Client: How can a small helical binder grip a surface that mixes charged, aromatic and greasy side chains with exposed loop backbone? My target is an HTH araC/xylS-type domain-containing protein from Paenibacillus.

Its sequence is: MASIAERIGISPAYLSSVFSQREQEGYIKFLTRIRMEQAAKLLKQSPKQKIYDIAVKVGYISSKHFSHVFKQHYGVPPGEYQEQ

The starting 74-residue minibinder is: SEALDAGANVAYNLALDNPELAEAILRGLVREYGARRMRRKLEELRREAGESHLSERMRIFFRIFERVVREAEQ

The two are predicted to dock like this:
């Protein structure tokens, strides 16, 4: 089910026509968790890499938006996490 | 807003693989938030990306976003 949405891309209208809102929320939370886990790994592996470059690698065009989501997940901004 | 940022990010993720869907998402955001707010978001994202590191995905995304916003400003 999730693979169909990924094959044609993510569309709120399409998701609403195929999946319940609960299923959409679960998929989005799962994808976000995977991206944040990947980001955390990259931050530790690359302590000198800019936050923007890590954000782009895990699928975020905005480091500001990425940093907000990361802080929601880990309780600290990615720059602080990187320095720990 | 978080919904605006999340929607723009989905369109960015789709820009290479499904540019028509990326465009549809951006048009929906313009209807919801208005052309002026979306122009400001576009310029904010351009400033973050700079000029020297634009991937193909970014170039396509910015081209679509600019077209959508420009049409809404007319």
């Amino acid at each position: 089910m999730a693979s169909i949405a990924e094959r044609i891309g993510i569309s709120p209208a399409y998701l609403s026509s195929v999946f319940s809102q609960r299923e959409q929320e679960g998929y989005i939370k799962f994808l976000t968790r995977i991206r944040m886990e990947q980001a955390a790994k990259l931050l530790k592996q690359s302590p000198k890499q800019k936050i923007y470059d890590i954000a782009v690698k895990v699928g975020y065009i905005s480091s500001k938006h990425f940093s907000h989501v990361f802080k929601q997940h880990y309780g600290v901004p990615p720059g602080e996490y990187q320095e720990q | 807003s978080e919904a605006l940022d999340a929607g723009a990010n989905v369109a960015y993720n789709l820009a290479l693989d499904n540019p028509e869907l990326a465009e549809a998402i951006l048009r929906g955001l313009v209807r919801e938030y208005g052309a002026r707010r979306m122009r400001r978001k576009l310029e904010e994202l351009r400033r973050e990306a700079g000029e020297s590191h634009l991937s193909e995905r970014m170039r396509i995304f910015f081209r679509i976003f600019e077209r959508v916003v420009r049409e809404a400003e007319q």

Consultant: It has to cover nonpolar groups while finding partners for the polar ones it takes out of water. All structures and outcomes here are computed predictions, not experimental measurements.

Client: What about binder Asn13 to Asp, in helix 1?

Consultant: The starting design has no reliable placement on the target, so Asn13's partners are unknown. The mutation is predicted to be deleterious. The mutant also lacks a reliable placement, leaving the reason open.

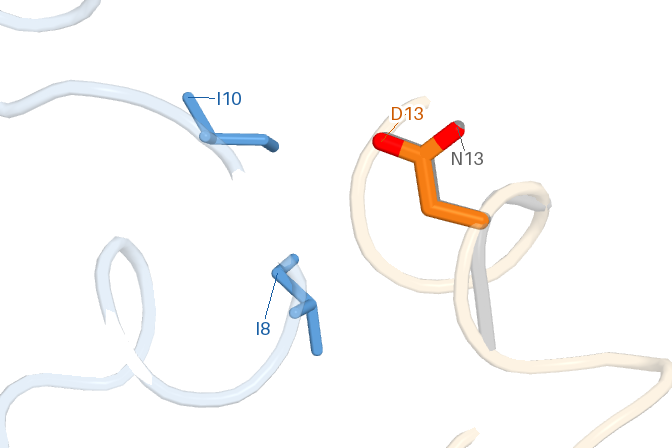
Binder Asn13 to Asp near target Ile8 and Ile10, old binder overlaid on the new pose, with the old side chain gray, the new orange and target residues blue. Here and below, any dashes link polar atoms that lie close in one sampled model; only those that persist from model to model count as bonds in the text.

Client: And Asn9 to Ser in helix 1, with Glu48 to Asp in helix 3?

Consultant: Neither original residue has assignable contacts. The pair is predicted to be deleterious. Docking stays uncertain and neither mutation can be singled out, so the starting design stands.

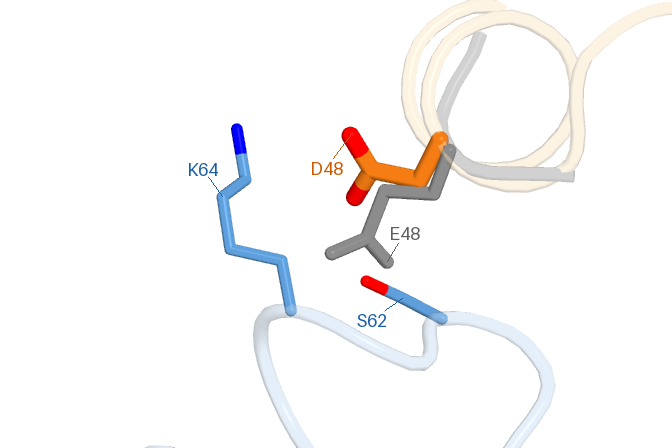
Binder Glu48 to Asp near target Ser62 and Lys64, old binder overlaid on the new pose.

Client: How about Ala24 to Arg in helix 2, with Ser52 to Arg in a loop?

Consultant: The original contacts are again unknown. Together these are predicted to be beneficial, giving the best design so far. The binder now has a definable pose, but neither arginine touches the target consistently, so their contacts don't explain the gain.

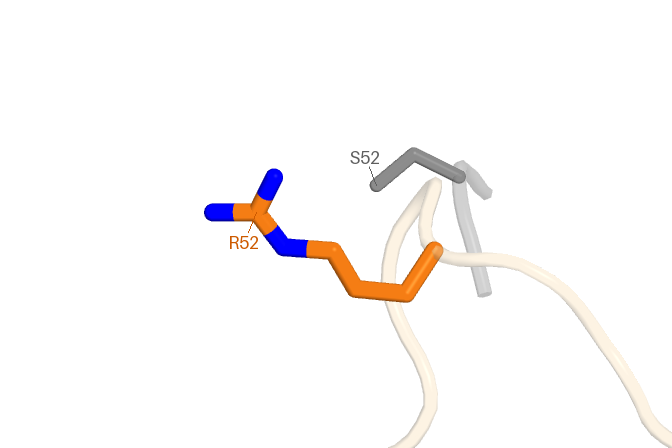
Binder Ser52 to Arg, with no target residue close enough to draw.

Client: On that background, what does Glu48 to Ser do?

Consultant: Glu48 rests against target Tyr52 and Ser62, and hydrogen-bonds to Ser62, Ser63 and the backbone of Ser63 and Lys64. Serine is predicted to be deleterious. The pose becomes uncertain, probably because serine is too short to replace that carboxylate network.

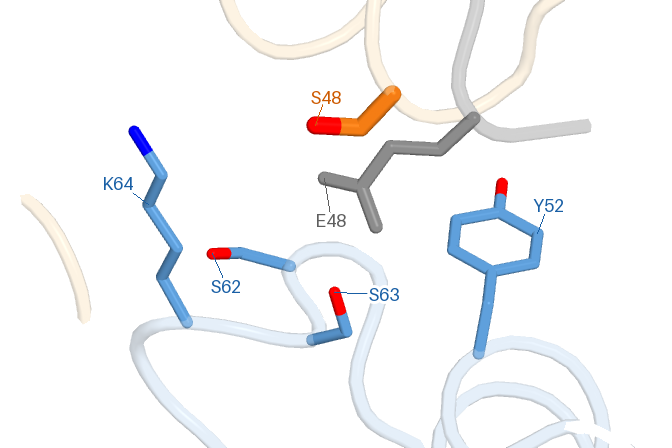
Binder Glu48 to Ser beside target Tyr52, Ser62, Ser63 and Lys64.

Client: And Phe62 to His, in helix 4?

Consultant: Phe62 only grazes target Ile61. This mutation is predicted to be deleterious, and leaves no dependable pose. A more polar ring may disturb the binder's own packing.

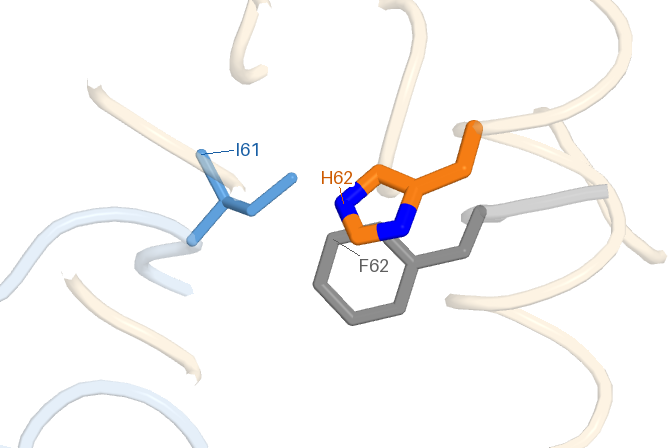
Binder Phe62 to His near target Ile61.

Client: What about Tyr12 to His, in helix 1?

Consultant: Tyr12 lies across the target loop at Gly59, Tyr60 and Ile61. Replacing it is predicted to be deleterious. Histidine keeps only Ile61 and the pose shifts, taking binder Asn9 off target His65 and binder Met58 off target Tyr52. The larger ring likely steadies the whole interface.

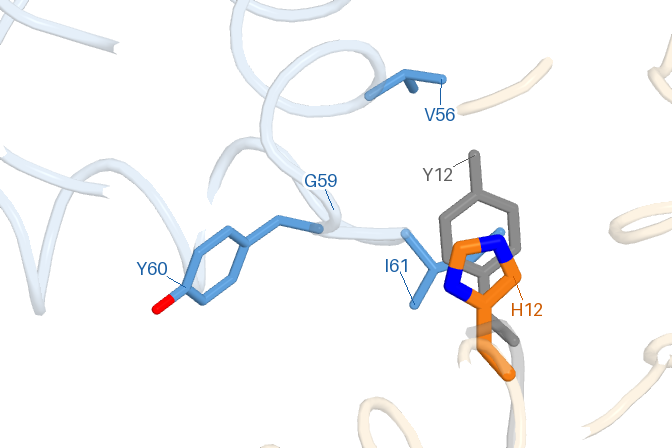
Binder Tyr12 to His beside target Val56, Gly59, Tyr60 and Ile61.

Client: Met58 to Tyr, in helix 4?

Consultant: Met58 nestles against target Tyr52 and Ile61. Tyrosine is predicted to be strongly deleterious. No trustworthy pose remains, suggesting that a rigid ring cannot fit where the flexible chain does.

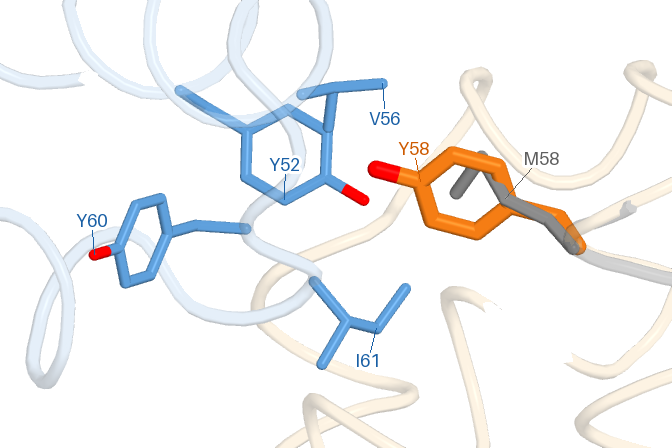
Binder Met58 to Tyr, overlaid on the earlier pose, near target Tyr52, Val56, Tyr60 and Ile61.

Client: How does Asn13 to His fare?

Consultant: In the best design so far, Asn13 hydrogen-bonds to target Arg35. The swap is predicted to be strongly deleterious, with docking now unresolved. The bulkier ring may be unable to offer an acceptor in the same place.

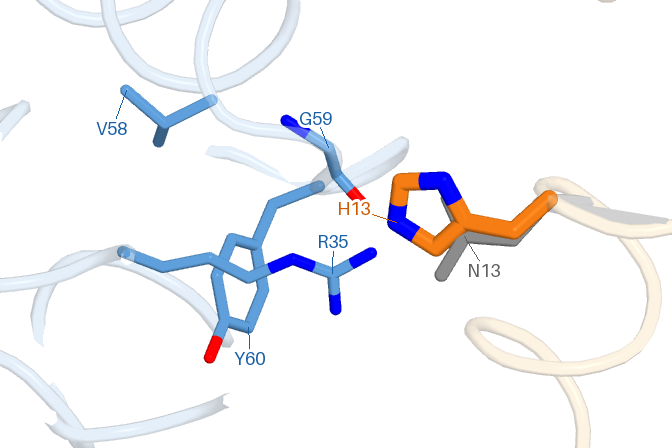
Binder Asn13 to His, overlaid on the earlier pose, near target Arg35, Val58, Gly59 and Tyr60.

Client: And Asn13 to Lys?

Consultant: The starting contact is that same bond to target Arg35. Lysine is also predicted to be strongly deleterious. The mutant has no clear placement, plausibly because a long, positive side chain repels the arginine.

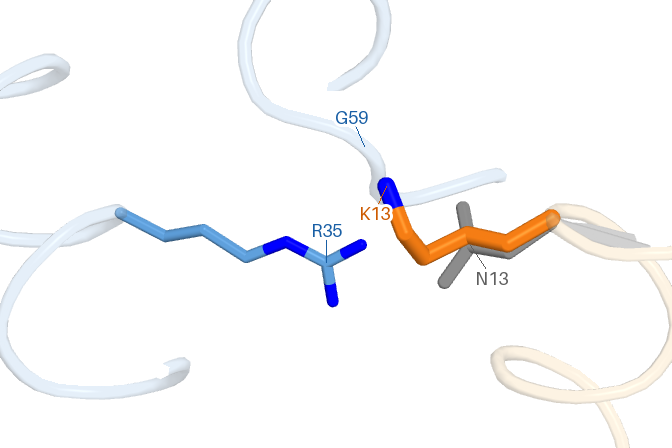
Binder Asn13 to Lys, overlaid on the earlier pose, near target Arg35 and Gly59.

Client: What about Ala8 to Val, in helix 1?

Consultant: Ala8 has no consistent target contact. Valine is predicted to be beneficial and is carried forward. It brushes target Ile61, while binder Glu48 loses its bond to the target's Lys64 backbone. A little more nonpolar bulk may help enclose the isoleucine.

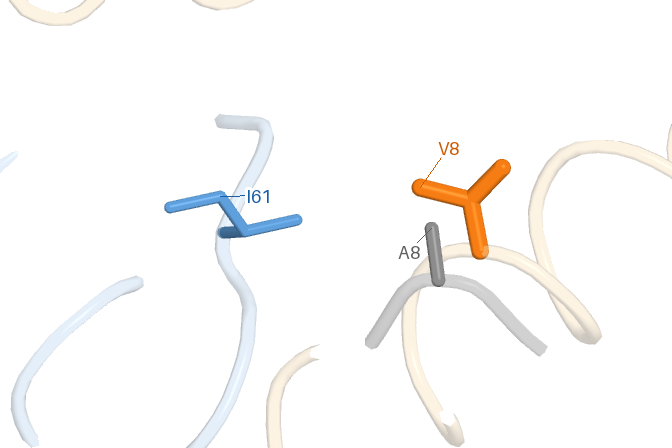
Binder Ala8 to Val near target Ile61.

Client: Lys41 to Glu, in helix 3?

Consultant: Lys41 has no regular partner on the target. The charge reversal is predicted to be beneficial and is kept. Glu41 has none either, and binder Glu48 stops resting on target Ser62, so the contacts offer no explanation.

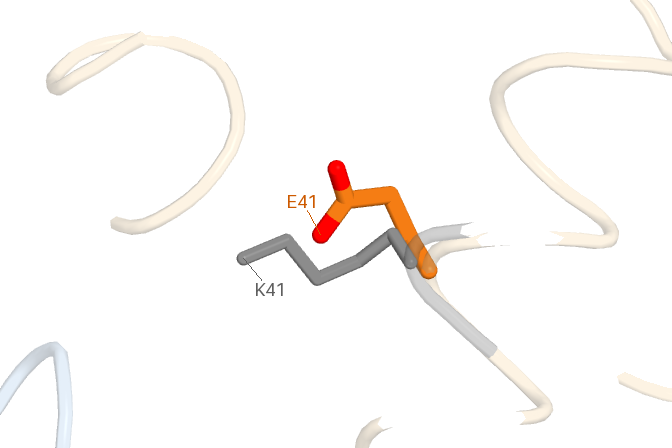
Binder Lys41 to Glu, with no target residue within drawing range.

Client: And Glu2 to Phe, in helix 1?

Consultant: Glu2 leans on target His68 and hydrogen-bonds to it. Phenylalanine is predicted to be beneficial, joining the best design so far. It touches both target His65 and His68, and binder Glu48 gains packing against target Ser63. Covering the histidine rings seems worth more than the lost hydrogen bond.

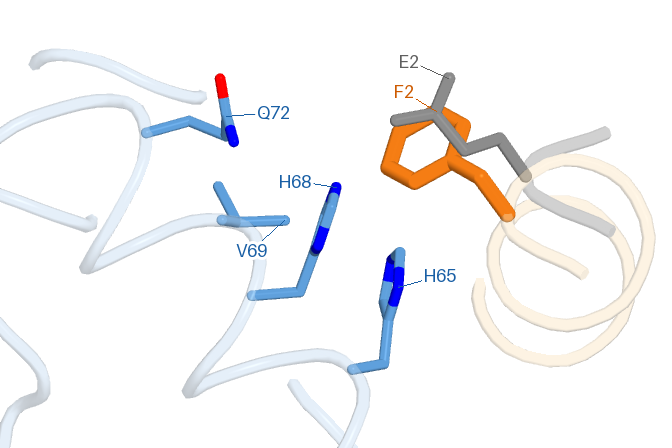
Binder Glu2 to Phe beside target His65, His68, Val69 and Gln72.

Client: How about Val10 to Arg, in the same helix?

Consultant: Val10 makes no lasting contact with the target. This mutation is predicted to be beneficial and is retained. Arg10 makes none either, but binder Asn13 gains a hydrogen bond to the target's Gly59 backbone, while binder Arg52 approaches the similarly charged target Lys50. The benefit is probably indirect.

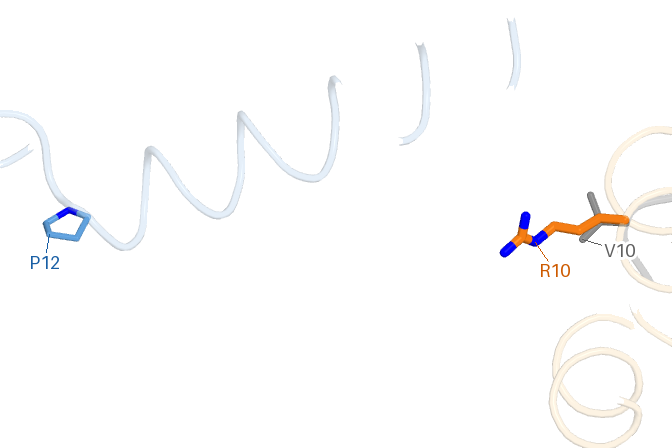
Binder Val10 to Arg near target Pro12.

Client: What does Asn13 to Asp do on this background?

Consultant: Asn13 now bonds to target Arg35 and the Gly59 backbone. Here aspartate is predicted to be neutral, so asparagine stays. Asp13 forms a salt bridge with Arg35 but loses the backbone bond, and binder Arg52 is no longer near target Lys50. These effects may cancel. The same mutation sets the starting design back, so context matters.

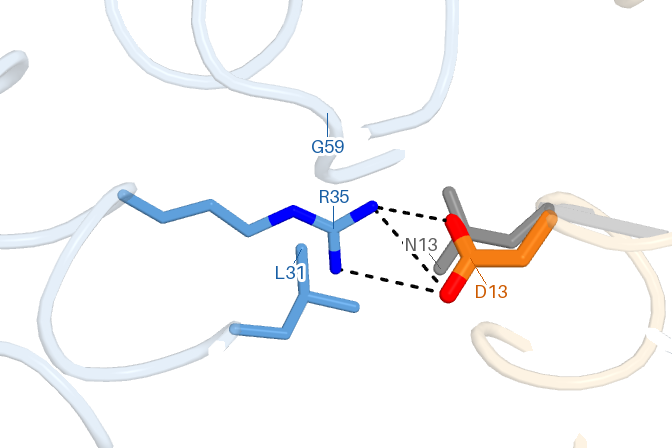
Binder Asn13 to Asp near target Leu31, Arg35 and Gly59, old binder overlaid on the new pose.

Client: Asp5 to His, in helix 1?

Consultant: Asp5 sits against target His65. The change is predicted to be deleterious. His5 keeps that contact, and binder Arg52 moves away from target Lys50, neither of which accounts for the setback.

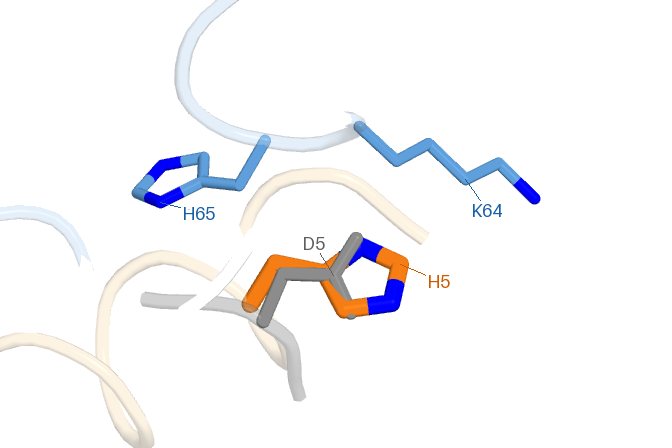
Binder Asp5 to His beside target Lys64 and His65.

Client: And Ala49 to Tyr, in helix 3?

Consultant: Ala49 just reaches target Tyr52. Tyrosine here is predicted to be strongly deleterious. It presses on target Val56 and Ile61 and hydrogen-bonds to the Ile61 backbone. However, binder Tyr12 loses target Gly59, binder Glu48 loses target Tyr52, and binder Arg52 leaves target Lys50. The ring probably wedges apart contacts worth more than its own.

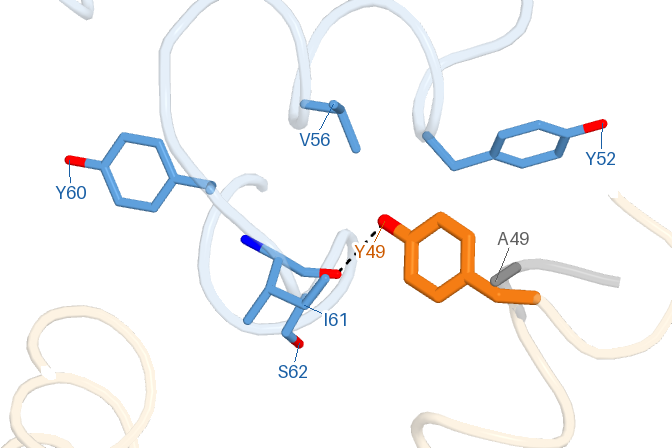
Binder Ala49 to Tyr among target Tyr52, Val56, Tyr60, Ile61 and Ser62.

Client: What about Asn9 to Tyr with Ala49 to Phe?

Consultant: Asn9 hydrogen-bonds to the target backbone at Gly59 and Ile61 and lies against Tyr60 and His65, while Ala49 skims target Tyr52. The combination is predicted to be strongly deleterious. No reliable pose survives. Lost backbone bonds or crowding could be responsible, but the two mutations cannot be separated.

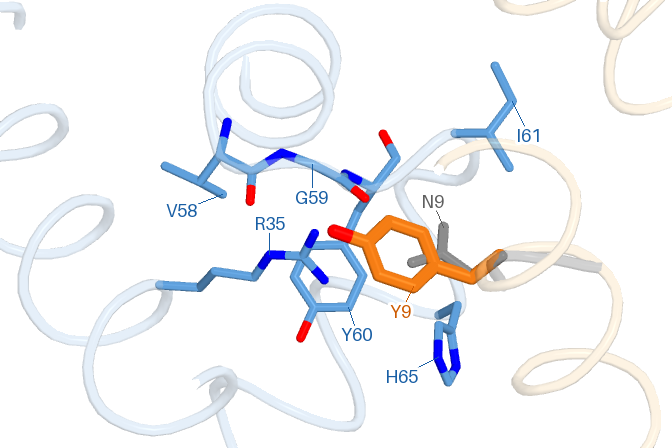
Binder Asn9 to Tyr, overlaid on the earlier pose, near target Gly59, Tyr60, Ile61 and His65.

Client: Which design comes out best overall?

Consultant: The one combining Glu2 to Phe, Ala8 to Val, Val10 to Arg, Ala24 to Arg, Lys41 to Glu and Ser52 to Arg. It is predicted to be far better than the start, with a confidently modelled interface.

Its sequence is: SFALDAGVNRAYNLALDNPELAERILRGLVREYGARRMRRELEELRREAGERHLSERMRIFFRIFERVVREAEQ

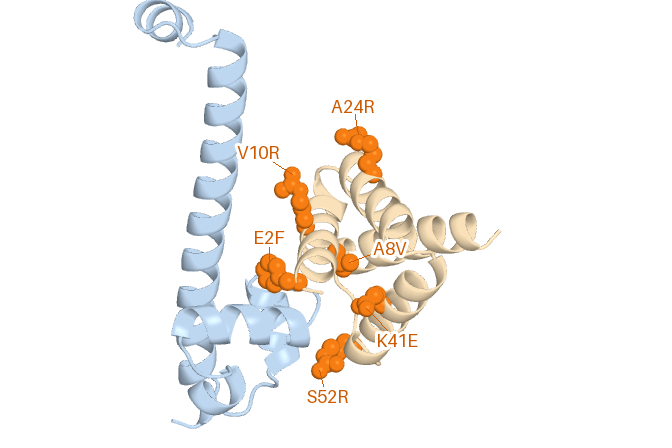
The final complex, target pale blue and binder pale orange, with side chains that differ from the start as orange spheres.

Client: So what does this target want from a binder?

Consultant: The predictions favor nonpolar cover around target Ile61, supplied by binder Tyr12, Leu45, Met58 and Phe61, with Val8 at the edge. They also favor an aromatic ring at binder position 2, against target His65 and His68.

The favored polar contacts come from binder Asn9 on the target loop's backbone, asparagine or aspartate at position 13 facing target Arg35, and a long carboxylate at position 48 reaching target Ser63. Binder Asp5 rests on target His65. Binder Arg52 ends up against target Tyr52 and salt-bridged to Asp53, though no mutant isolates its contribution.

On the binder, the predictions argue against histidine or lysine at 13, histidine at 5, 12 or 62, shortening Glu48 to serine, and tyrosine at 49 or 58, even where a bigger side chain adds contacts of its own.